# Fitting a nanobody to ribosomal RNA large subunit methyltransferase E

A helical glutamate stands out at this site on ribosomal RNA large subunit methyltransferase E from Methanoculleus marisnigri, with an aspartate on one side and a hydrophobic patch on the other. Nearby helices, loops and the target's C-terminal tail complete the surface. All structures and binding outcomes described here are predicted, and none has been measured.

Target sequence: MGSQWTKDSVYRKAMKAGYRARAAYKLLEIQQRNGIIRPDDNVVDLGAAPGSWLQVLRDLTDGRVIGVDLNPIAPMEGVTTIVGDFTDPLVQERIREEAGGVVSVVVSDASPKLSGQKSYDQARAIGLGEDALAFACTVLKPGGNMVIKSFQGELFGELIAETRKHFYSVRGYRTKASRKGSAETYIIAKNFKGTCDDAEGPL

Starting nanobody: EVQLVESGGGLVQPGGSLTLSCAASGFTFIFARFAWYRQAPGKKRELVAYIKVSGSANYMKSVKGRFTISRDNAKNSVYLQMNSLRAEDTAVYYCAARLLFERTVYWGQGTLVTVSS

Folding the sequences together gives this model.
Amino acid sequence: MGSQWTKDSVYRKAMKAGYRARAAYKLLEIQQRNGIIRPDDNVVDLGAAPGSWLQVLRDLTDGRVIGVDLNPIAPMEGVTTIVGDFTDPLVQERIREEAGGVVSVVVSDASPKLSGQKSYDQARAIGLGEDALAFACTVLKPGGNMVIKSFQGELFGELIAETRKHFYSVRGYRTKASRKGSAETYIIAKNFKGTCDDAEGPL
Amino acid sequence: EVQLVESGGGLVQPGGSLTLSCAASGFTFIFARFAWYRQAPGKKRELVAYIKVSGSANYMKSVKGRFTISRDNAKNSVYLQMNSLRAEDTAVYYCAARLLFERTVYWGQGTLVTVSS
């Protein structure tokens, strides 16, 4: 059952944040249902701006919490933030350094800016998912977990299949906190196998 | 049949500009990542710039601020805008592509850029 802290403290913080409250409920639901984050885990949040998930992560773990986004993130006590593109090797090295070389969980609520062209937006979302998976495979310890935002549609099944090459348990999960009519679906990947594809240049 | 066809190369004076184009066919363009590579005489092929499906782009240090990679999903084309060209930019420029979840990198035949007075 959920701990006292998941309902009393995080819920109240989410309510104070307003819009962040809805995003906080998504992560809280994922945590309650799936047990992704443990009390001493080091966690990286990809696409973390404006910081909704970072506050929740700070409350879920005493380990290091690192947030990465193209956009600046307001400073948060106990959280390290990096402004940069997480697909950039220099940014990835910075993330590894801030995490102390060991990452237990990678999470991402990142999505592309919508163009209004459904097929283009789906391709961008799936491409971000592949990028996040590739990054997670380079930093996660064996047994680590990953949660990434994705969207039902073309190539979603392929992203799931690719993720299963690297994690013992993978499933799609739609939160109750998601807006109605949204194709939003999270990939919940548990127990990293410790394998990574050979280094693949930017392509 | 996958094809990448580069165009736009030629002779240009130092400080000039060129736009390279890469027309892609034989695969679903919007699911591909693209890069420009170049190879100068006597040198190894080197990455110049890349653009992911998400639109994220990156550049080698010597071209950052001078070159811009872009993609046009409606025209199935990738571009490299090259400004403030220098003699060291002289090379054959290659378009390369990789589809999501595939390992194969596809290459064009290249287009020559010569920067000379």
């Amino acid at each position: 059952m959920g701990s006292q802290w998941t309902k009393d403290s995080v819920y109240r913080k989410a309510m104070k944040a307003g819009y962040r409250a809805r995003a906080a409920y998504k992560l809280l639901e994922i945590q309650q249902r799936n047990g992704i984050i443990r009390p001493d885990d080091n966690v990286v949040d990809l696409g973390a701006a404006p910081g909704s998930w970072l506050q929740v992560l700070r409350d879920l773990t005493d380990g290091r919490v690192i947030g990465v986004d193209l956009n600046p993130i307001a400073p948060m006590e106990g959280v390290t933030t990096i402004v940069g593109d997480f697909t950039d090797p220099l940014v990835q090295e910075r993330i590894r350094e801030e995490a102390g070389g060991v990452v237990s969980v990678v999470v991402s609520d990142a999505s592309p800016k919508l163009s209004g062209q459904k097929s283009y937006d789906q391709a961008r979302a799936i491409g971000l998912g592949e990028d996040a998976l590739a990054f997670a495979c380079t930093v996660l310890k064996p047994g680590g977990n990953m949660v990434i935002k994705s969207f039902q549609g073309e190539l979603f099944g392929e992203l799931i299949a690719e993720t299963r090459k690297h994690f013992y348990s993978v499933r799609g999960y739609r939160t109750k906190a998601s807006r109605k009519g949204s194709a939003e679906t999270y990939i919940i990947a548990k127990n990293f196998k410790g394998t990574c594809d050979d280094a693949e240049g930017p392509l | 049949e996958v094809q990448l066809v580069e165009s736009g190369g030629g002779l240009v004076q130092p400080g000039g500009s060129l736009t390279l184009s890469c027309a892609a066919s034989g695969f679903t363009f919007i699911f591909a990542r693209f890069a420009w590579y170049r190879q100068a005489p006597g040198k190894k092929r080197e990455l110049v710039a890349y653009i992911k499906v998400s639109g994220s782009a990156n550049y080698m240090k010597s071209v950052k601020g001078r070159f811009t990679i872009s993609r046009d999903n409606a025209k199935n084309s990738v571009y490299l805008q090259m400004n403030s060209l220098r003699a060291e930019d002289t090379a054959v420029y290659y378009c390369a592509a990789r589809l999501l979840f595939e390992r194969t990198v596809y290459w064009g035949q290249g287009t020559l850029v010569t920067v000379s007075s």

Numbering runs sequentially along each chain, without an antibody scheme, which makes the glutamate E130 and the aspartate D131. Every replacement is in the binder, and each candidate is built on and compared with the running best, initially the starting nanobody.

## CDR3, the hydrophobic patch and the tail

The first candidate carries F101R in CDR3, where the phenylalanine rests against target I126, E130, L155, E158, L159 and E162, and its backbone hydrogen-bonds to E130. It comes out far behind in the prediction. The arginine cannot be placed reliably. Although the surrounding glutamates might seem to invite a positive charge, the patch between them probably needs a nonpolar side chain.

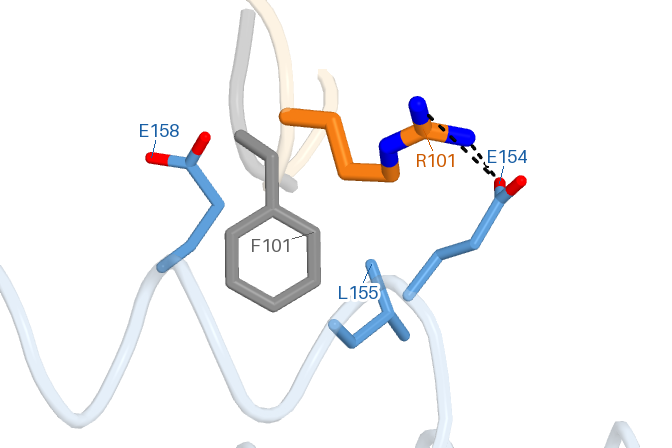
F101R near target E154, L155 and E158, with the old binder laid onto the new pose, the old side chain in gray, the new in orange and the target's residues in blue. Here and below, any dashes link polar atoms that lie close in one sampled model; some don't hold up in repeat predictions, and the text doesn't count them.

V105H replaces a CDR3 valine that touches L203, the target's last residue. The result is a poorer predicted binder, with no dependable position for the histidine. A polar ring may be a less suitable partner for leucine than a compact aliphatic group.

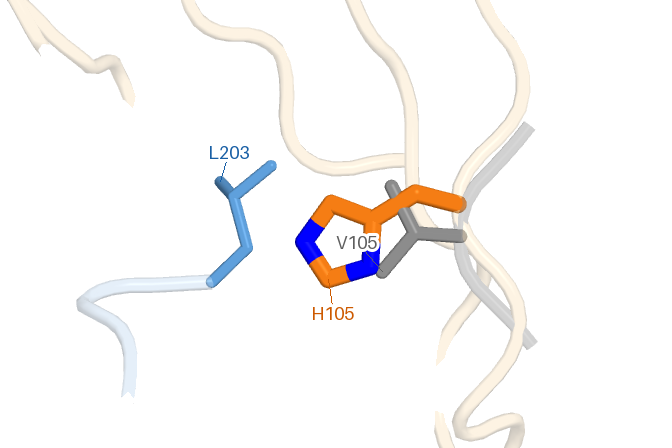
V105H beside target L203.

## CDR1 and CDR2 along the helices and loops

In CDR2, S56Y replaces a serine that hydrogen-bonds to target D85. The prediction puts it about level, so the start remains the running best. The tyrosine lies against target L70 and D85, and binder K52 gains a salt bridge to D85, but lost contacts in CDR1 and CDR3 may offset these additions.

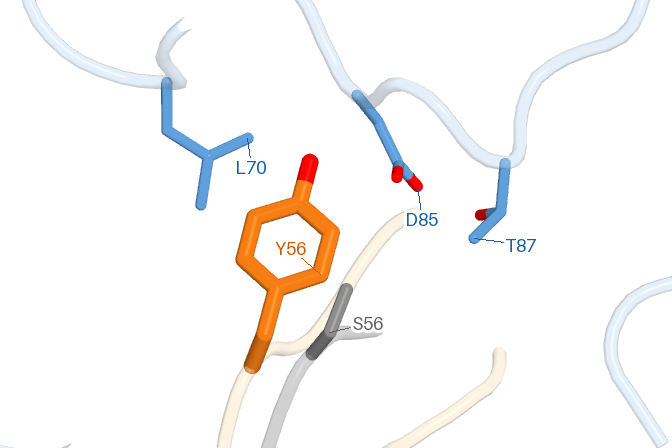
S56Y with target L70, D85 and T87.

The next candidate combines F31Y+K52R+S54A. In CDR1, F31 touches target A123, E154 and L155; in CDR2, K52 meets target T87 and forms a salt bridge with D131, while S54 touches L128. The combination comes out ahead in the prediction and becomes the running best. Y31 adds a hydrogen bond to E154, R52 keeps the lysine's partners, and A54 touches target R124 as well as L128. The new hydrogen bond is a plausible contributor, but this comparison cannot divide the credit.

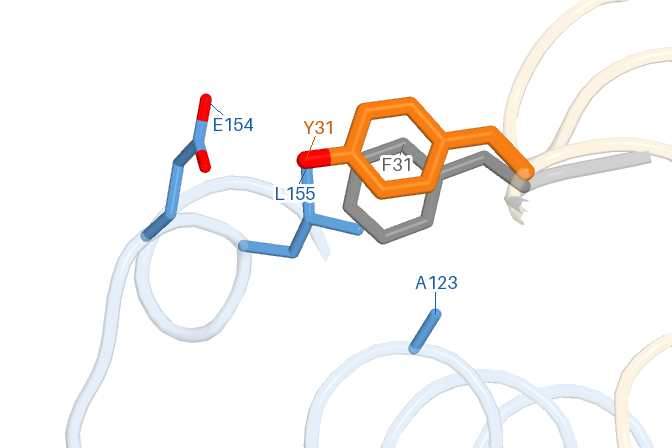
F31Y with target A123, E154 and L155.

S56T adds a methyl group to the CDR2 serine, which now hydrogen-bonds to target T87. Predicted binding is essentially unchanged, and serine stays. The threonine rests on target D85 while binder Y50 bonds to T87, possibly compensating for the lost bond.

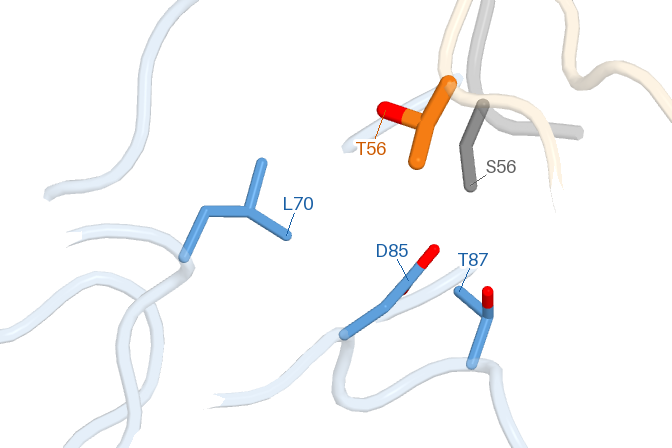
S56T near target L70, D85 and T87.

S56H puts an imidazole in place of that same serine and its bond to target T87. This candidate is neither a better nor a poorer predicted binder, and is not kept. Histidine also settles against target D85. With such different side chains faring alike, position 56 appears tolerant.

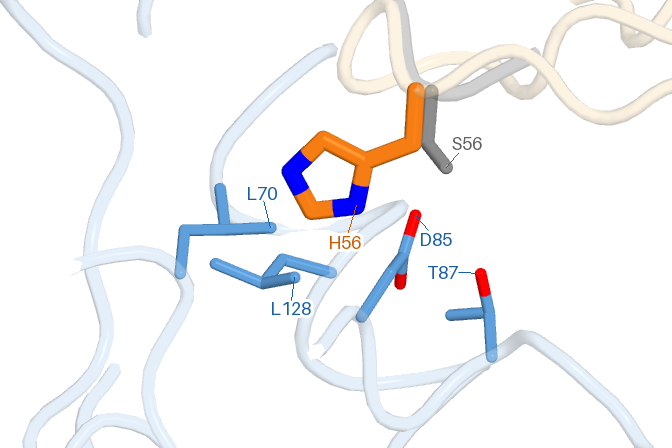
S56H among target L70, D85, T87 and L128.

Y31F removes the hydroxyl from the CDR1 tyrosine, which touches target A123 and L155 and hydrogen-bonds to E154. It is probably a poorer predicted binder, so tyrosine is retained. Phenylalanine touches the same residues but cannot make the bond. Because binder R52 and A54 remain, this comparison isolates the hydroxyl and tentatively suggests that it helps.

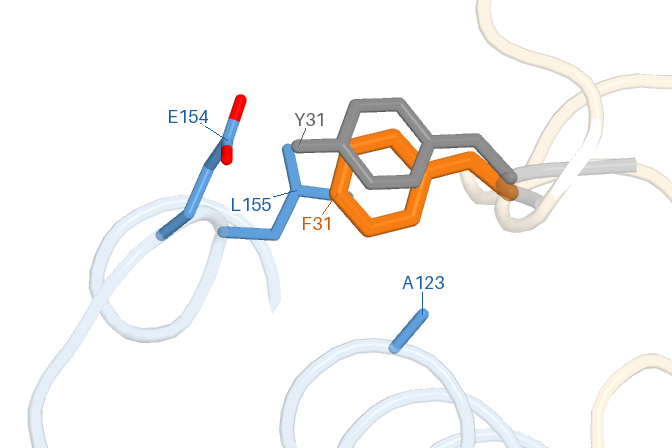
Y31F against target A123, E154 and L155.

## Around the acidic pair E130 and D131

F101I exchanges the CDR3 ring, here touching target I126, E130, E158, L159 and E162, for a branched aliphatic chain. The candidate falls behind in the prediction. Isoleucine keeps the backbone bond to E130 and reaches target I126, L155, E158 and L159, but no longer packs against E130 or E162. Hydrophobicity alone seems insufficient, with the breadth of the ring also mattering.

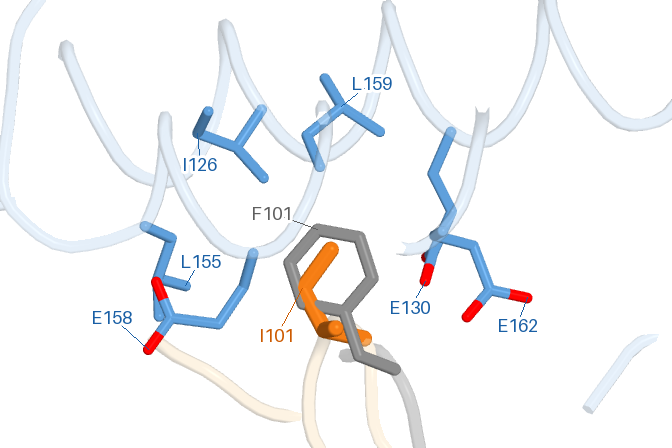
F101I amid target I126, E130, L155, E158, L159 and E162.

R33H replaces a CDR1 arginine that forms salt bridges with target E130 and D131 and hydrogen-bonds to the backbone of P202. This is a far better predicted binder and the new running best. Histidine hydrogen-bonds to E130 and touches target L203, while binder R52 takes over the E130 salt bridge and the P202 bond. Perhaps neighbouring arginines were competing for the same space and partners. A salt bridge can be expendable when another residue is placed to supply it.

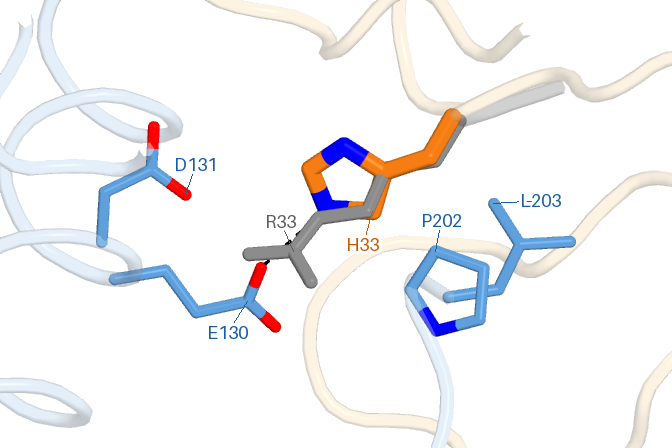
R33H with target E130, D131, P202 and L203.

Y50Q+A54W+V105W spans CDR2 and CDR3, where Y50 touches target P202, A54 touches L128 and V105 touches L203. Together the replacements come out behind in the prediction. Q50 only grazes target T87, and W105 lies on G201 and P202. W54 spreads across target F86, T87, R124, G127 and L128 and hydrogen-bonds to D131, while binder Y31 loses its bond to E154. The added bulk may shift the binder, although no single replacement can be blamed.

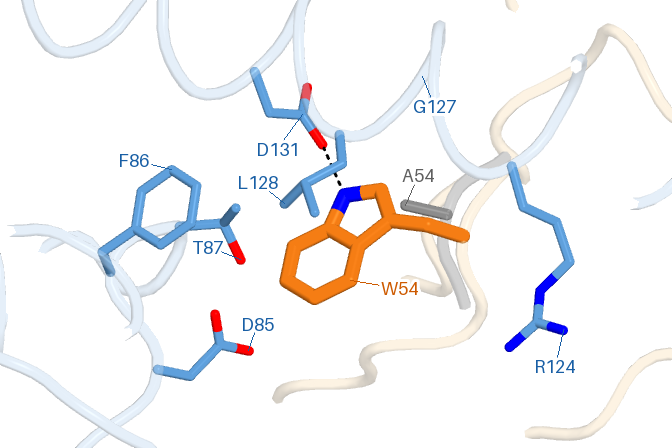
A54W among target D85, F86, T87, R124, G127, L128 and D131.

With F101Q, an amide replaces the CDR3 ring that covers target I126, L159 and the adjacent glutamates. A far poorer predicted binder results. Glutamine bonds to target E130 through both backbone and side chain and touches E158, but loses I126 and L159. Nonpolar coverage seems to be the priority, consistent with isoleucine costing less than glutamine or arginine.

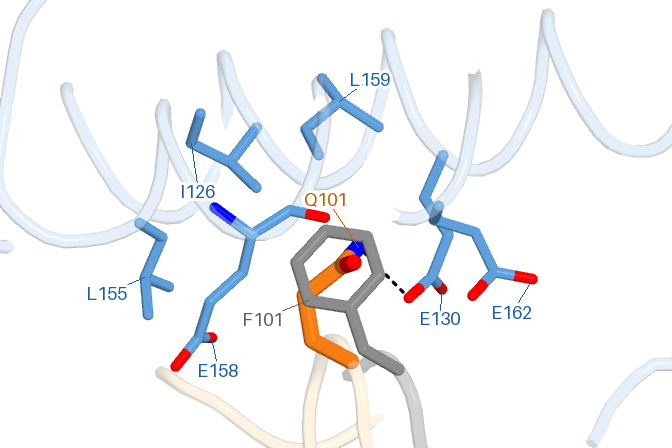
F101Q with target I126, E130, L155, E158, L159 and E162.

R52T shortens the CDR2 arginine that forms salt bridges with target E130 and D131, touches T87 and bonds to the P202 backbone. The two designs come out about even in the prediction, and arginine stays. Of those partners, threonine touches only D131. New contacts from binder A35 and Y37 to the target's tail may compensate; in any case, these salt bridges appear dispensable.

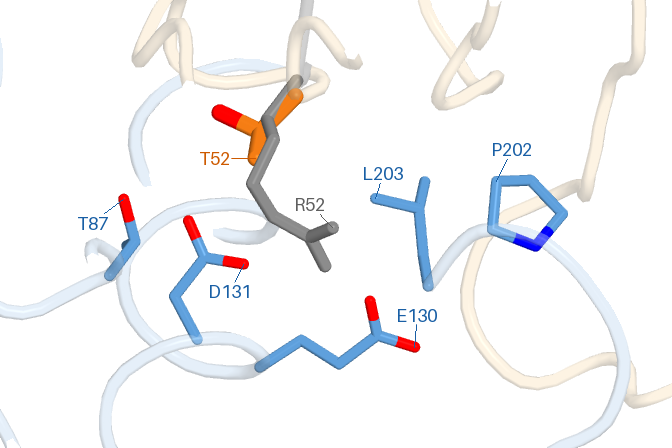
R52T near target T87, E130, D131, P202 and L203.

## CDR1 and the flanks of CDR2 and CDR3

I30Y enlarges a CDR1 isoleucine lying against target S119, Y120 and A123. It comes out slightly behind in the prediction. Tyrosine keeps those partners and adds a hydrogen bond to S119, but binder Y31 and R52 lose some packing. Accommodating the ring may cost a little more than the bond returns.

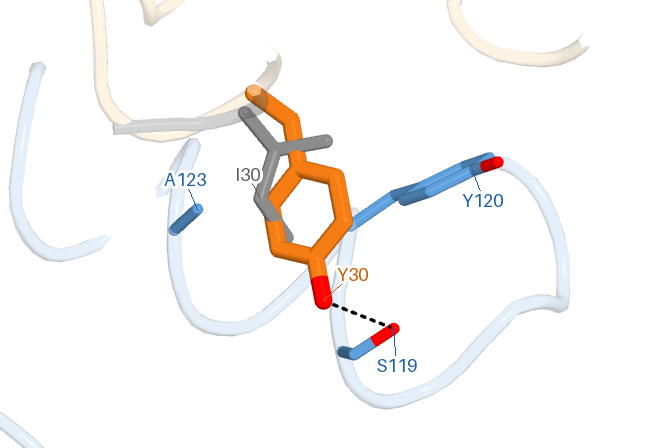
I30Y against target S119, Y120 and A123.

Y31R+H33N+F34M alters CDR1, where Y31 meets target A123, E154 and L155, H33 bonds to E130 and touches L203, and F34 only brushes L203. The candidate is a poorer predicted binder. R31 forms a salt bridge with E154 and keeps L155 but loses A123; N33 scarcely reaches E130 or L203, and M34 remains marginal. Losing the tyrosine ring or the histidine's bond could account for this, but the effects are not separated.

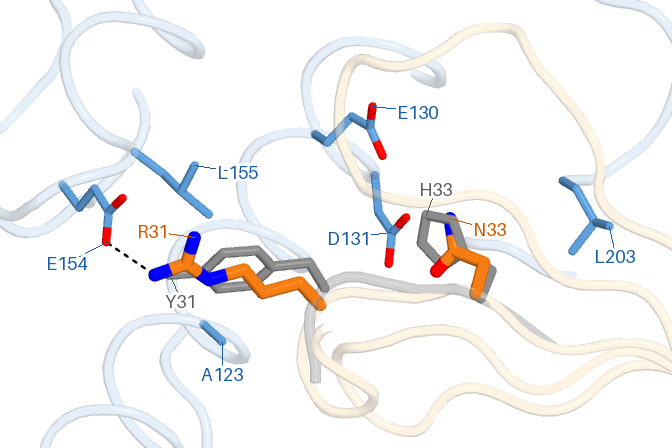
Y31R+H33N with target A123, E130, D131, E154, L155 and L203.

A57I replaces a CDR2 alanine that has no consistent contact with the target. It comes out ahead in the prediction and is carried forward as the running best. Isoleucine merely skims target D85, while binder S56 gains packing against T87. These contacts hardly explain the gain, though a branched side chain might steady CDR2.

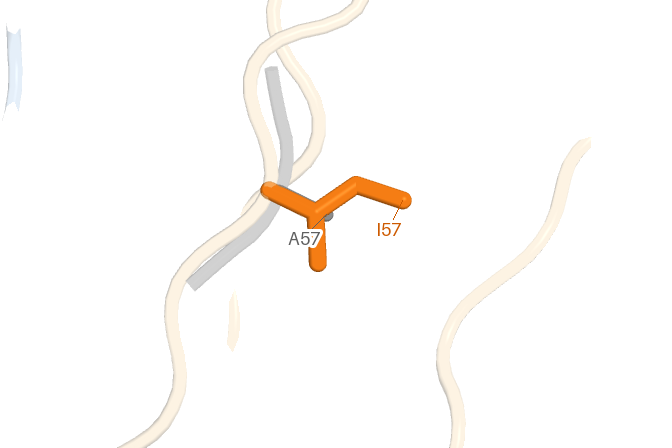
A57I, with no target residue close enough to be drawn.

H33Y puts a longer aromatic side chain in place of the CDR1 histidine bonded to target E130. The prediction places it behind the running best. Tyrosine hydrogen-bonds to target E130, D131 and the G127 backbone, yet binder R52 loses its E130 salt bridge, and V53 and S56 lose packing. Like arginine, tyrosine may take up too much room beside CDR2.

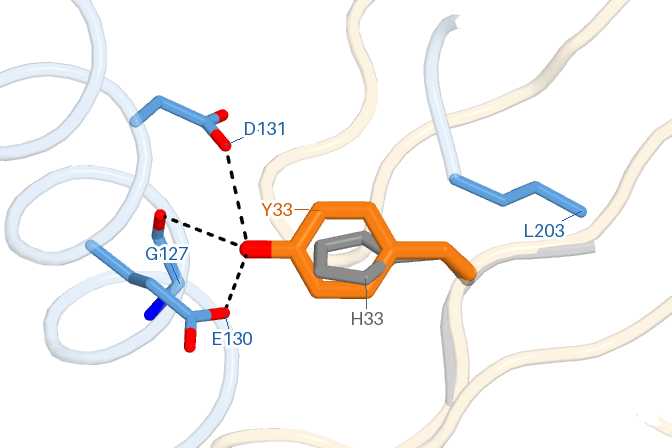
H33Y with target G127, E130, D131 and L203.

At the base of CDR3, A97I enlarges an alanine in only glancing contact with target L203. This gives a poorer predicted binder and is not kept. Isoleucine is just as marginal to L203, and binder R45 gains a salt bridge to target E200, so the contacts do not explain the decline. Crowding within the nanobody is one possibility.

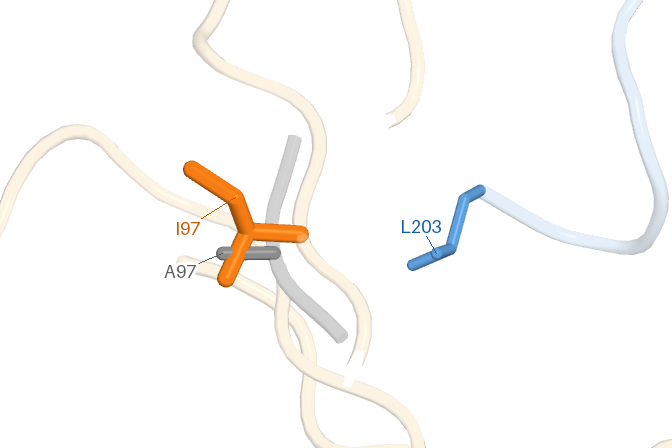
A97I near target L203.

## The whole interface

The best design overall carries F31Y+R33H+K52R+S54A+A57I. It is a far better predicted binder than the start, and its interface is modelled with confidence.

Final nanobody: EVQLVESGGGLVQPGGSLTLSCAASGFTFIYAHFAWYRQAPGKKRELVAYIRVAGSINYMKSVKGRFTISRDNAKNSVYLQMNSLRAEDTAVYYCAARLLFERTVYWGQGTLVTVSS

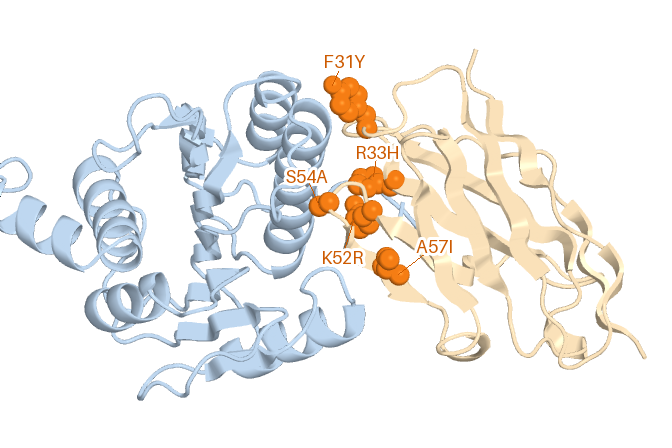
The final complex, with the target in pale blue, the binder in pale orange and the side chains that differ from the start as orange spheres.

The predictions most strongly favor a broad nonpolar ring at binder position 101, where phenylalanine covers target I126 and L159, and a compact hydrogen-bonding ring at 33, where histidine meets target E130. They probably favor tyrosine at 31, combining packing with a bond to target E154. Valine is preferred to histidine at 105, against target L203, and isoleucine narrowly to tyrosine at 30. At the margins, isoleucine suits 57 and alanine suits 97, for reasons the contacts leave open. Position 56 accepts varied side chains, and 52 accepts arginine or threonine.

The predictions argue against charged or polar side chains at 101 and long ones at 33, and advise caution with added bulk at 54 and 105, where tryptophan appears only in combination. They also discourage counting on extra hydrogen bonds, which on this surface can come at the expense of existing packing.